# Shaping a nanobody against UPF0235 protein DRP57_06955

A binder at this site must cover greasy side chains while accommodating the charged and polar groups beside them. Leucines and an isoleucine lie among lysines and asparagines, spread over helices and a strand. The target is UPF0235 protein DRP57_06955 from Spirochaetota, possibly a single domain of it, and the binder is a 126-residue nanobody.

Target sequence: MRVSIKVIPAAGSNKINGCKNGELVVKVKAQAEKGKANKELLKYISKLCGIPRSEISIVSGSVSHHKIIEIPDEYKKNIEKLR

Starting nanobody: QVQLVESGGGLVQAGDSLRLSCAASGRDSSIFVMAWFRQAPGKEREFVAAIRTVIGKTYYADSVRGRFTISKDNAKNTVNLRMNSLKSEDTAIYYCAAGNTVDDEPLTNPGAYEYWGQGTQVTVSS

Predicted structure:
């Protein structure tokens, strides 16, 4: 399944900031540059939802604050708990 | 803001059981760990148990493993601590705590938790 995310980089800590306009708003402690925010985002979602890191990918928006990630459908209910 | 309110403390005899509850009110979509800590007179606050709310994984201090059970009530946003086979060493003020991180600090570190209750006294007499 695909999940729409807005990433806010360079935050003081990793945090879910609710859902806005159909996007999950995620603050990450990593800077935006050189894929650091992307790596931190995927690590954080993996740990929150118990999804193996290798099973999460960014399918759109690698260089944008607005991203789409792909996850296995079996974790749908865990992702929904973040909204 | 979230407020945490503990209940269920009291005076019991060694070997008894007791159930603590922690009710969370308010909203913070970033709370993903809830825990119990305790503080005996003259000692530092120590970790008792934690639960990761999304995946349901539980963690226990060695001193309480096998005797205490942490659980989450999915309908009431309430975390419970069932304490069996109580010992005088379990005498303490028990605090409920809540936080958002699973990887910035160890779950056993009070610094990992953003919200704290006022505590409930548990006294175990021999």
């Amino acid at each position: 399944m695909r999940v729409s995310i807005k990433v806010i980089p360079a935050a003081g800590s990793n945090k879910i900031n609710g859902c806005k306009n159909g996007e999950l708003v995620v603050k990450v402690k990593a800077q935006a540059e050189k894929g650091k925010a992307n790596k931190e985002l995927l690590k954080y979602i993996s740990k929150l939802c118990g999804i193996p890191r290798s099973e999460i990918s960014i399918v759109s928006g690698s260089v944008s604050h607005h991203k789409i990630i792909e996850i296995p459908d079996e974790y749908k209910k865990n992702i929904e708990k973040l909204r | 803001q979230v407020q945490l309110v503990e209940s269920g403390g009291g005076l019991v005899q060694a070997g008894d059981s007791l159930r603590l509850s922690c009710a969370a009110s308010g909203r913070d979509s970033s709370i993903f760990v809830m825990a119990w800590f305790r503080q005996a007179p003259g000692k530092e606050r120590e970790f008792v148990a934690a639960i990761r709310t999304v995946i349901g994984k539980t963690y226990y201090a060695d001193s309480v493993r096998g005797r205490f059970t942490i659980s989450k009530d999915n309908a009431k946003n309430t975390v419970n601590l069932r304490m069996n086979s109580l010992k005088s060493e379990d005498t303490a003020i028990y605090y409920c705590a809540a936080g958002n991180t699973v990887d910035d600090e160890p779950l056993t570190n009070p610094g990992a938790y953003e919200y704290w209750g006022q505590g409930t006294q548990v006294t175990v007499s021999s």

All structures and binding effects here are computed, not measured, and may be mistaken. Numbering runs sequentially along each chain rather than by an antibody scheme, and every mutation is in the nanobody.

At the start, in the nanobody's CDR1 loop, S29 hydrogen-bonds to the backbone of target G18, S30 rests against target K15, and F32 meets target I16, L48 and L82. In CDR2, R52 bonds to the backbone of target K47, and I55 touches target C49. Binder V54 lies against target L48, N78 and K81, bonding to K81 through its own backbone. In CDR3, V102 covers target K47 and L48.

## S30N+N100P

Problem. What follows from placing an amide in CDR1 and a proline in CDR3?

Solution. Predicted affinity rises, and this variant becomes the best design so far. Binder N30 keeps the serine's contact with target K15 and also reaches I16, hydrogen-bonding to its backbone. An amide suits an exposed strand backbone, so this plausibly helps. Binder N100 only grazes target N14, K15 and Y44, and P100 has no lasting contact, though it may stiffen the loop. Neither mutation is tested alone.

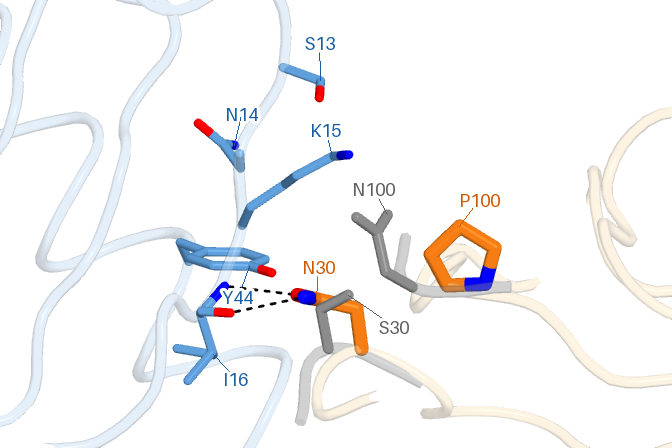
S30N+N100P beside target K15, I16 and Y44, with old side chains gray, new ones orange and target residues blue. Dashes in these pictures mark polar contacts in a single prediction; the text goes by what most predictions agree on, which may be fewer bonds.

## R27Y+R52W

Problem. How does the design fare with aromatics replacing arginines in CDR1 and CDR2?

Solution. Predicted affinity falls sharply, and the nanobody can no longer be placed reliably. Binder R27 has no stable contact to lose, but R52 bonds to the backbone of target K47. A rigid tryptophan would struggle to copy arginine's flexible reach, making R52W the likelier cause.

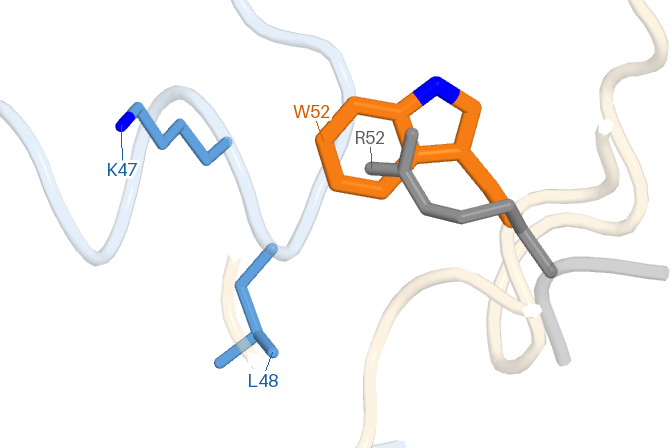
R52W near target K47 and L48.

## V54K+I55H

Problem. What happens when neighboring CDR2 residues become lysine and histidine?

Solution. The result is a steep fall in predicted affinity, with no dependable binding geometry. The original valine and isoleucine cover target L48, C49 and their surroundings. Polar replacements probably suit that greasy surface poorly, and binder K54 would bring positive charge toward target K81.

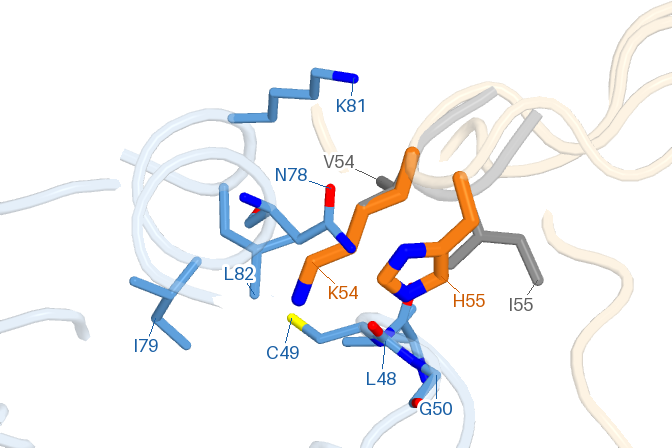
V54K+I55H laid onto the earlier pose, near target L48, C49, N78 and K81.

## S29P+N30Q+V54I

Problem. What comes of a proline and a longer amide in CDR1, with a larger branched residue in CDR2?

Solution. Predicted affinity falls a long way. In the best design so far, binder S29 bonds to the backbone of target I16, whereas proline, unable to donate a hydrogen bond, merely brushes that residue. Q30 keeps its own bond to I16 but loses the packing against it. Binder I54 gains target L82 but loses the backbone bond to K81, and binder D103 ends up near the like charge of target E40. Any of these changes could contribute.

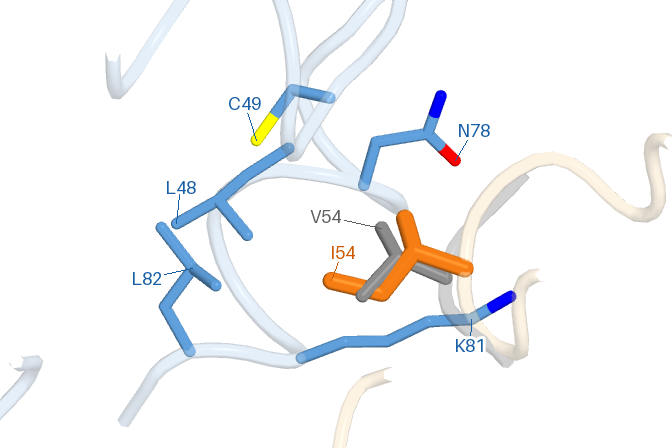
V54I among target L48, N78, K81 and L82.

## N30E+R52S+V102I

Problem. How does an acid in CDR1 combine with a serine in CDR2 and an isoleucine in CDR3?

Solution. Predicted affinity drops heavily, and the arrangement of the complex is uncertain. Glutamate lacks the side-chain donor that binder N30 can offer target I16. Serine is probably too short to replace R52's bond to target K47, and I102 might crowd target K47 and L48.

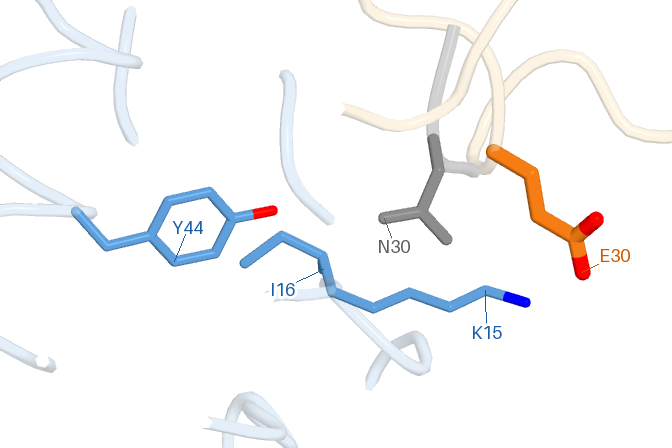
N30E near target K15, I16 and Y44.

## N30M+V54M+V102Q

Problem. What do longer, more flexible side chains do across the three loops?

Solution. They bring a large fall in predicted affinity and leave no trustworthy pose. Methionine cannot supply binder N30's polar bonding to target I16. At binder positions 54 and 102, compact valines give way to chains that may be harder to seat against target L48.

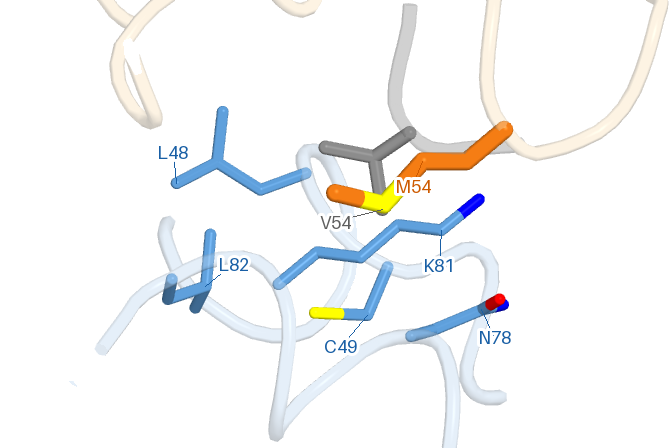
V54M near target L48, N78, K81 and L82.

## N30W+I55L+V102A

Problem. What is the effect of enlarging position 30, rebranching 55 and shrinking 102?

Solution. Predicted affinity falls substantially, with the binding mode unresolved. Tryptophan may be too bulky where binder N30 meets target K15 and I16, while alanine would cover less of target K47 and L48. Leucine's effect beside target C49 cannot be separated from these.

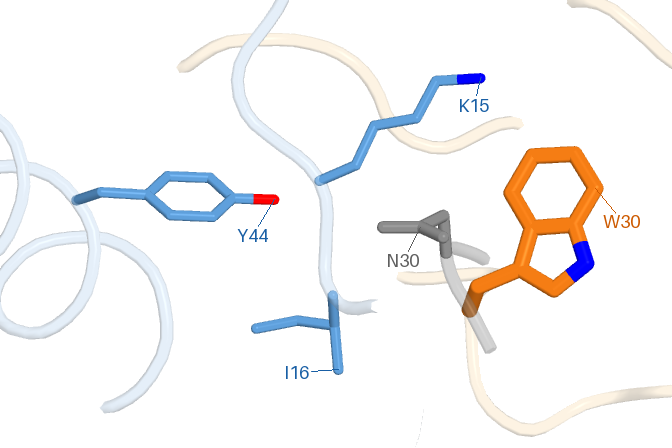
N30W laid onto the earlier pose, near target K15, I16 and Y44.

## R27W+I55L+D103Y

Problem. How does the same leucine fare alongside aromatics in CDR1 and CDR3?

Solution. Predicted affinity ends up far lower, and no clear placement emerges. Binder D103 forms a salt bridge with target K47 in the best design so far, which neutral tyrosine cannot replace. That loss is a reasonable suspect, although I55L or the exchange of the noncontacting R27 could also matter.

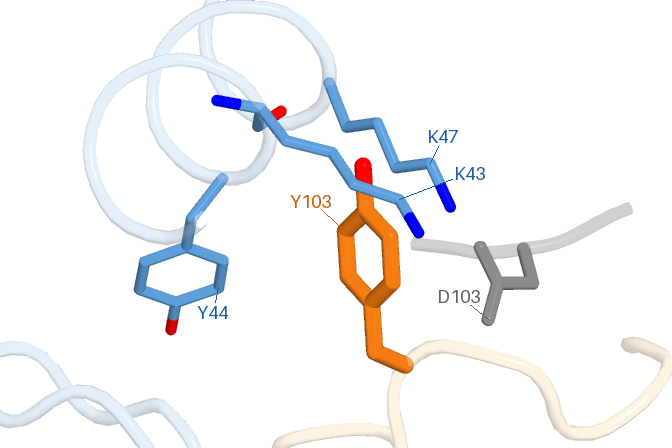
D103Y laid onto the earlier pose, near target K43, Y44 and K47.

## S29P+V54I+E114A

Problem. What happens when S29P and V54I are joined by an alanine in CDR3?

Solution. Predicted affinity falls steeply, and the pose is in doubt. Binder E114 makes no steady contact, while proline again removes S29's means of bonding to target I16. Both variants containing S29P+V54I fare badly, but they cannot tell us which mutation is responsible.

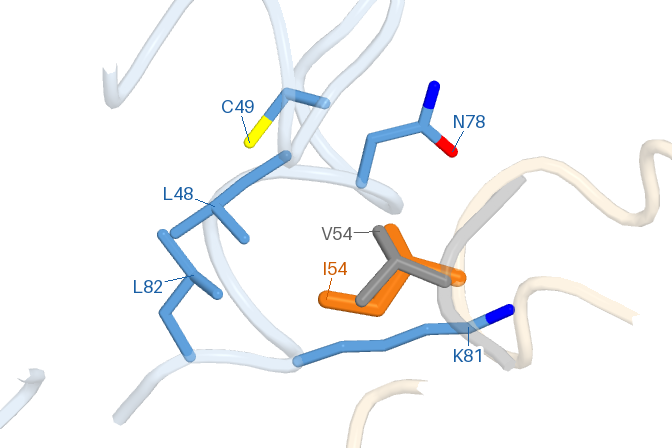
V54I beside target L48, C49, N78, K81 and L82.

## S29N+V54I

Problem. What changes when V54I is paired with asparagine at position 29?

Solution. Predicted affinity rises, giving a new best design so far. Binder I54 trades contact with target L48 for L82, still lying against N78 and K81 and keeping its backbone bond to K81. Its extra carbon may fit this helical surface well. Binder N29 only skims target I16, N17 and G18, so S29's hydrogen bond appears dispensable. In hindsight, proline's constraint on the loop is a likelier explanation for the earlier losses than isoleucine itself.

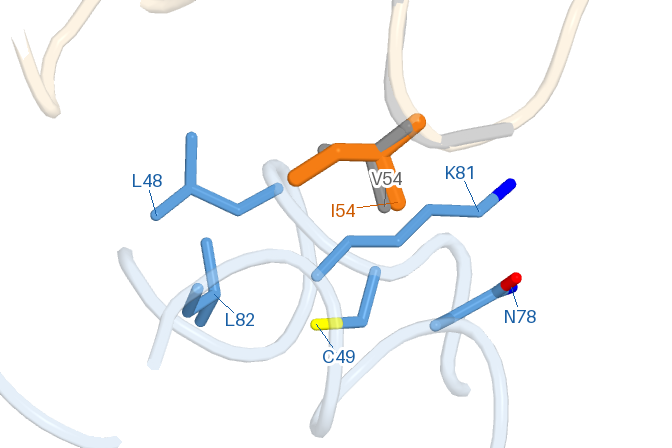
V54I with target N78, K81, L82 and their neighbors.

## N30Y+F32N+I54V

Problem. What follows from moving CDR1's aromatic ring from position 32 to 30 and restoring valine in CDR2?

Solution. There is a severe fall in predicted affinity, with no convincing complex. Binder F32 spans target I16, L48 and L82, a hydrophobic cluster that a small amide would cover poorly. Tyrosine also removes the N30 amide beside target I16. Valine is tolerated at 54 in earlier designs, so the CDR1 mutations are the stronger suspects.

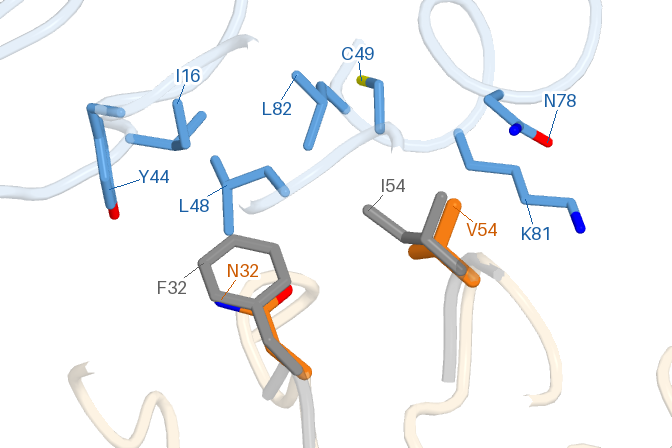
I54V and F32N laid onto the earlier pose, near target I16, L48, K81 and L82.

## I54F+D104Y

Problem. How do added aromatic rings in CDR2 and CDR3 affect the design?

Solution. Predicted affinity falls markedly, and the nanobody's position becomes unclear. Phenylalanine may not fit where binder I54 nestles against target N78, K81 and L82. Tyrosine also removes a salt bridge between binder D104 and target K29, so shape and charge are confounded.

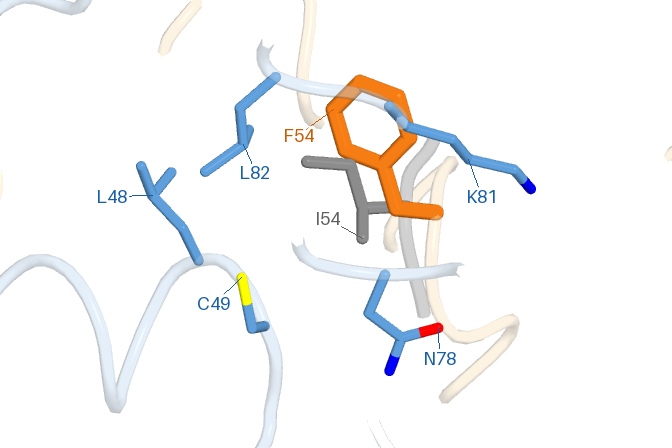
I54F near target N78, K81 and L82.

## F32W+D103E

Problem. What happens when an aromatic and an acid each grow but keep their character?

Solution. Predicted affinity still falls greatly, without a reliable pose. Tryptophan may overfill the space binder F32 occupies among target I16, L48 and L82. Binder D103 here hydrogen-bonds to target N14 as well as pairing with K47, and a longer acid could upset that geometry.

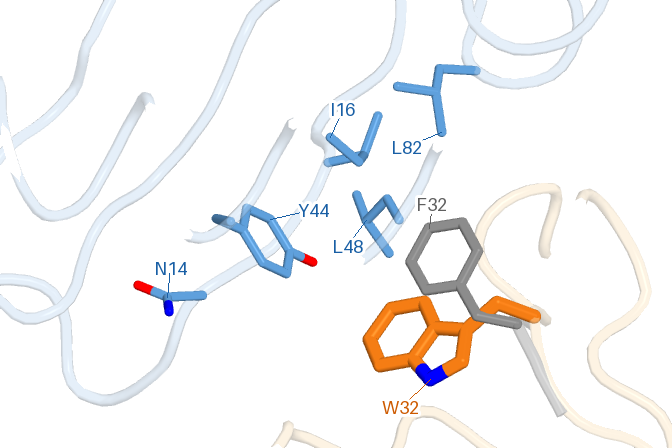
F32W laid onto the earlier pose, near target I16, L48 and L82.

## I55F+D103E

Problem. How does that glutamate fare with a phenylalanine in CDR2?

Solution. Predicted affinity falls by a wide margin. Binder F55 extends beyond target C49 to L48 and G50, and binder V102 gains target Y44. However, E103 lies against target N14, bonds to its backbone and switches its salt bridge from K47 to K29. Binder R52 also loses its bond to target K47. The added packing apparently cannot offset the lost hold on that lysine.

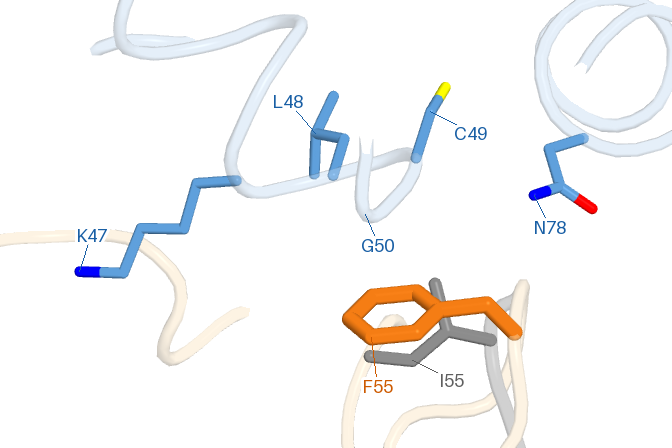
I55F near target K47, L48, C49 and G50.

## P106L+T108S+E114A

Problem. What results from replacing a proline, trimming a threonine and removing an acid in CDR3?

Solution. Predicted affinity rises, and all three mutations are carried forward. None of these positions has a steady target contact before or after, so contacts do not explain the gain. A change in loop shape or overall charge is possible.

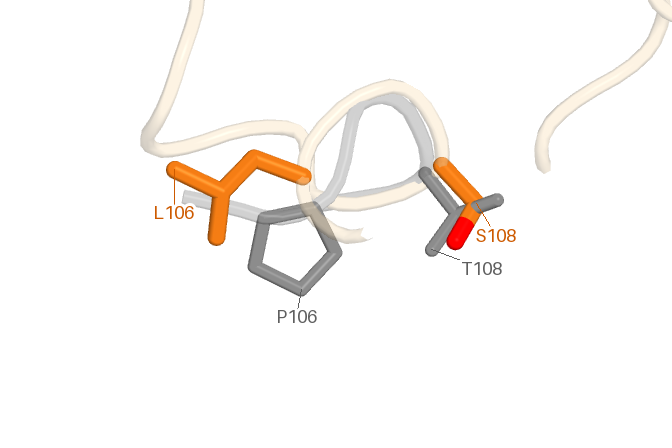
P106L and T108S, with no target residue close enough to draw.

## I54L+D103S

Problem. What do an isomer swap in CDR2 and a small neutral residue in CDR3 do?

Solution. Predicted affinity falls sharply, leaving the binding geometry unsettled. Serine gives up binder D103's salt bridge with target K47. Leucine branches farther from the backbone than isoleucine and may sit differently against target N78, K81 and L82. Either mutation could be responsible.

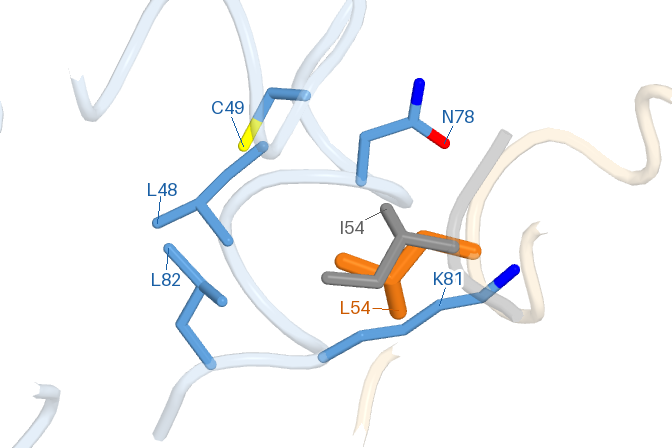
I54L laid onto the earlier pose, near target N78, K81 and L82.

## What this target wants from a binder

The best design overall carries S29N+S30N+V54I+N100P+P106L+T108S+E114A. Its predicted affinity is far above that of the start, and its interface is modelled with confidence.

Final nanobody: QVQLVESGGGLVQAGDSLRLSCAASGRDNNIFVMAWFRQAPGKEREFVAAIRTIIGKTYYADSVRGRFTISKDNAKNTVNLRMNSLKSEDTAIYYCAAGPTVDDELLSNPGAYAYWGQGTQVTVSS

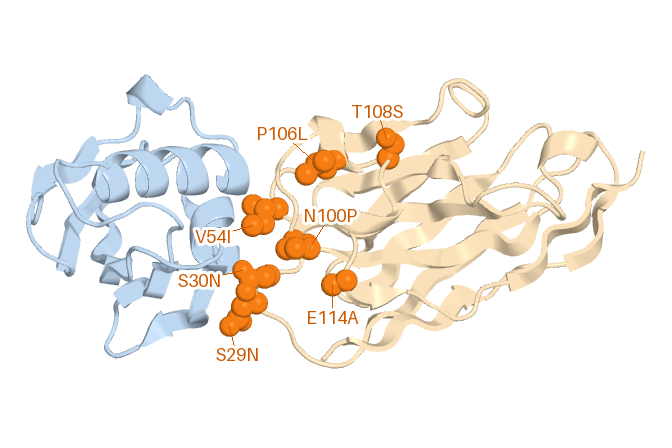
The final complex, with the target pale blue, the binder pale orange and side chains that differ from the start as orange spheres.

The predictions favor a closely fitted hydrophobic center. Binder F32 spans target I16, L48 and L82, while residues branched near the backbone fill in around it: I54 against target N78, K81 and L82, I55 against C49, and V102 against K47 and L48.

Around that center, they favor polar groups with the appropriate reach. Binder N30 offers a short amide to the backbone of target I16, and the backbone of I54 bonds to target K81. Target K47 is held through its backbone by binder R52 and through its charge by D103.

The predictions argue against proline at binder position 29, larger rings or polar residues in the center, and lengthening or neutralizing D103. Because every variant combines mutations, these are inferences from patterns rather than isolated effects.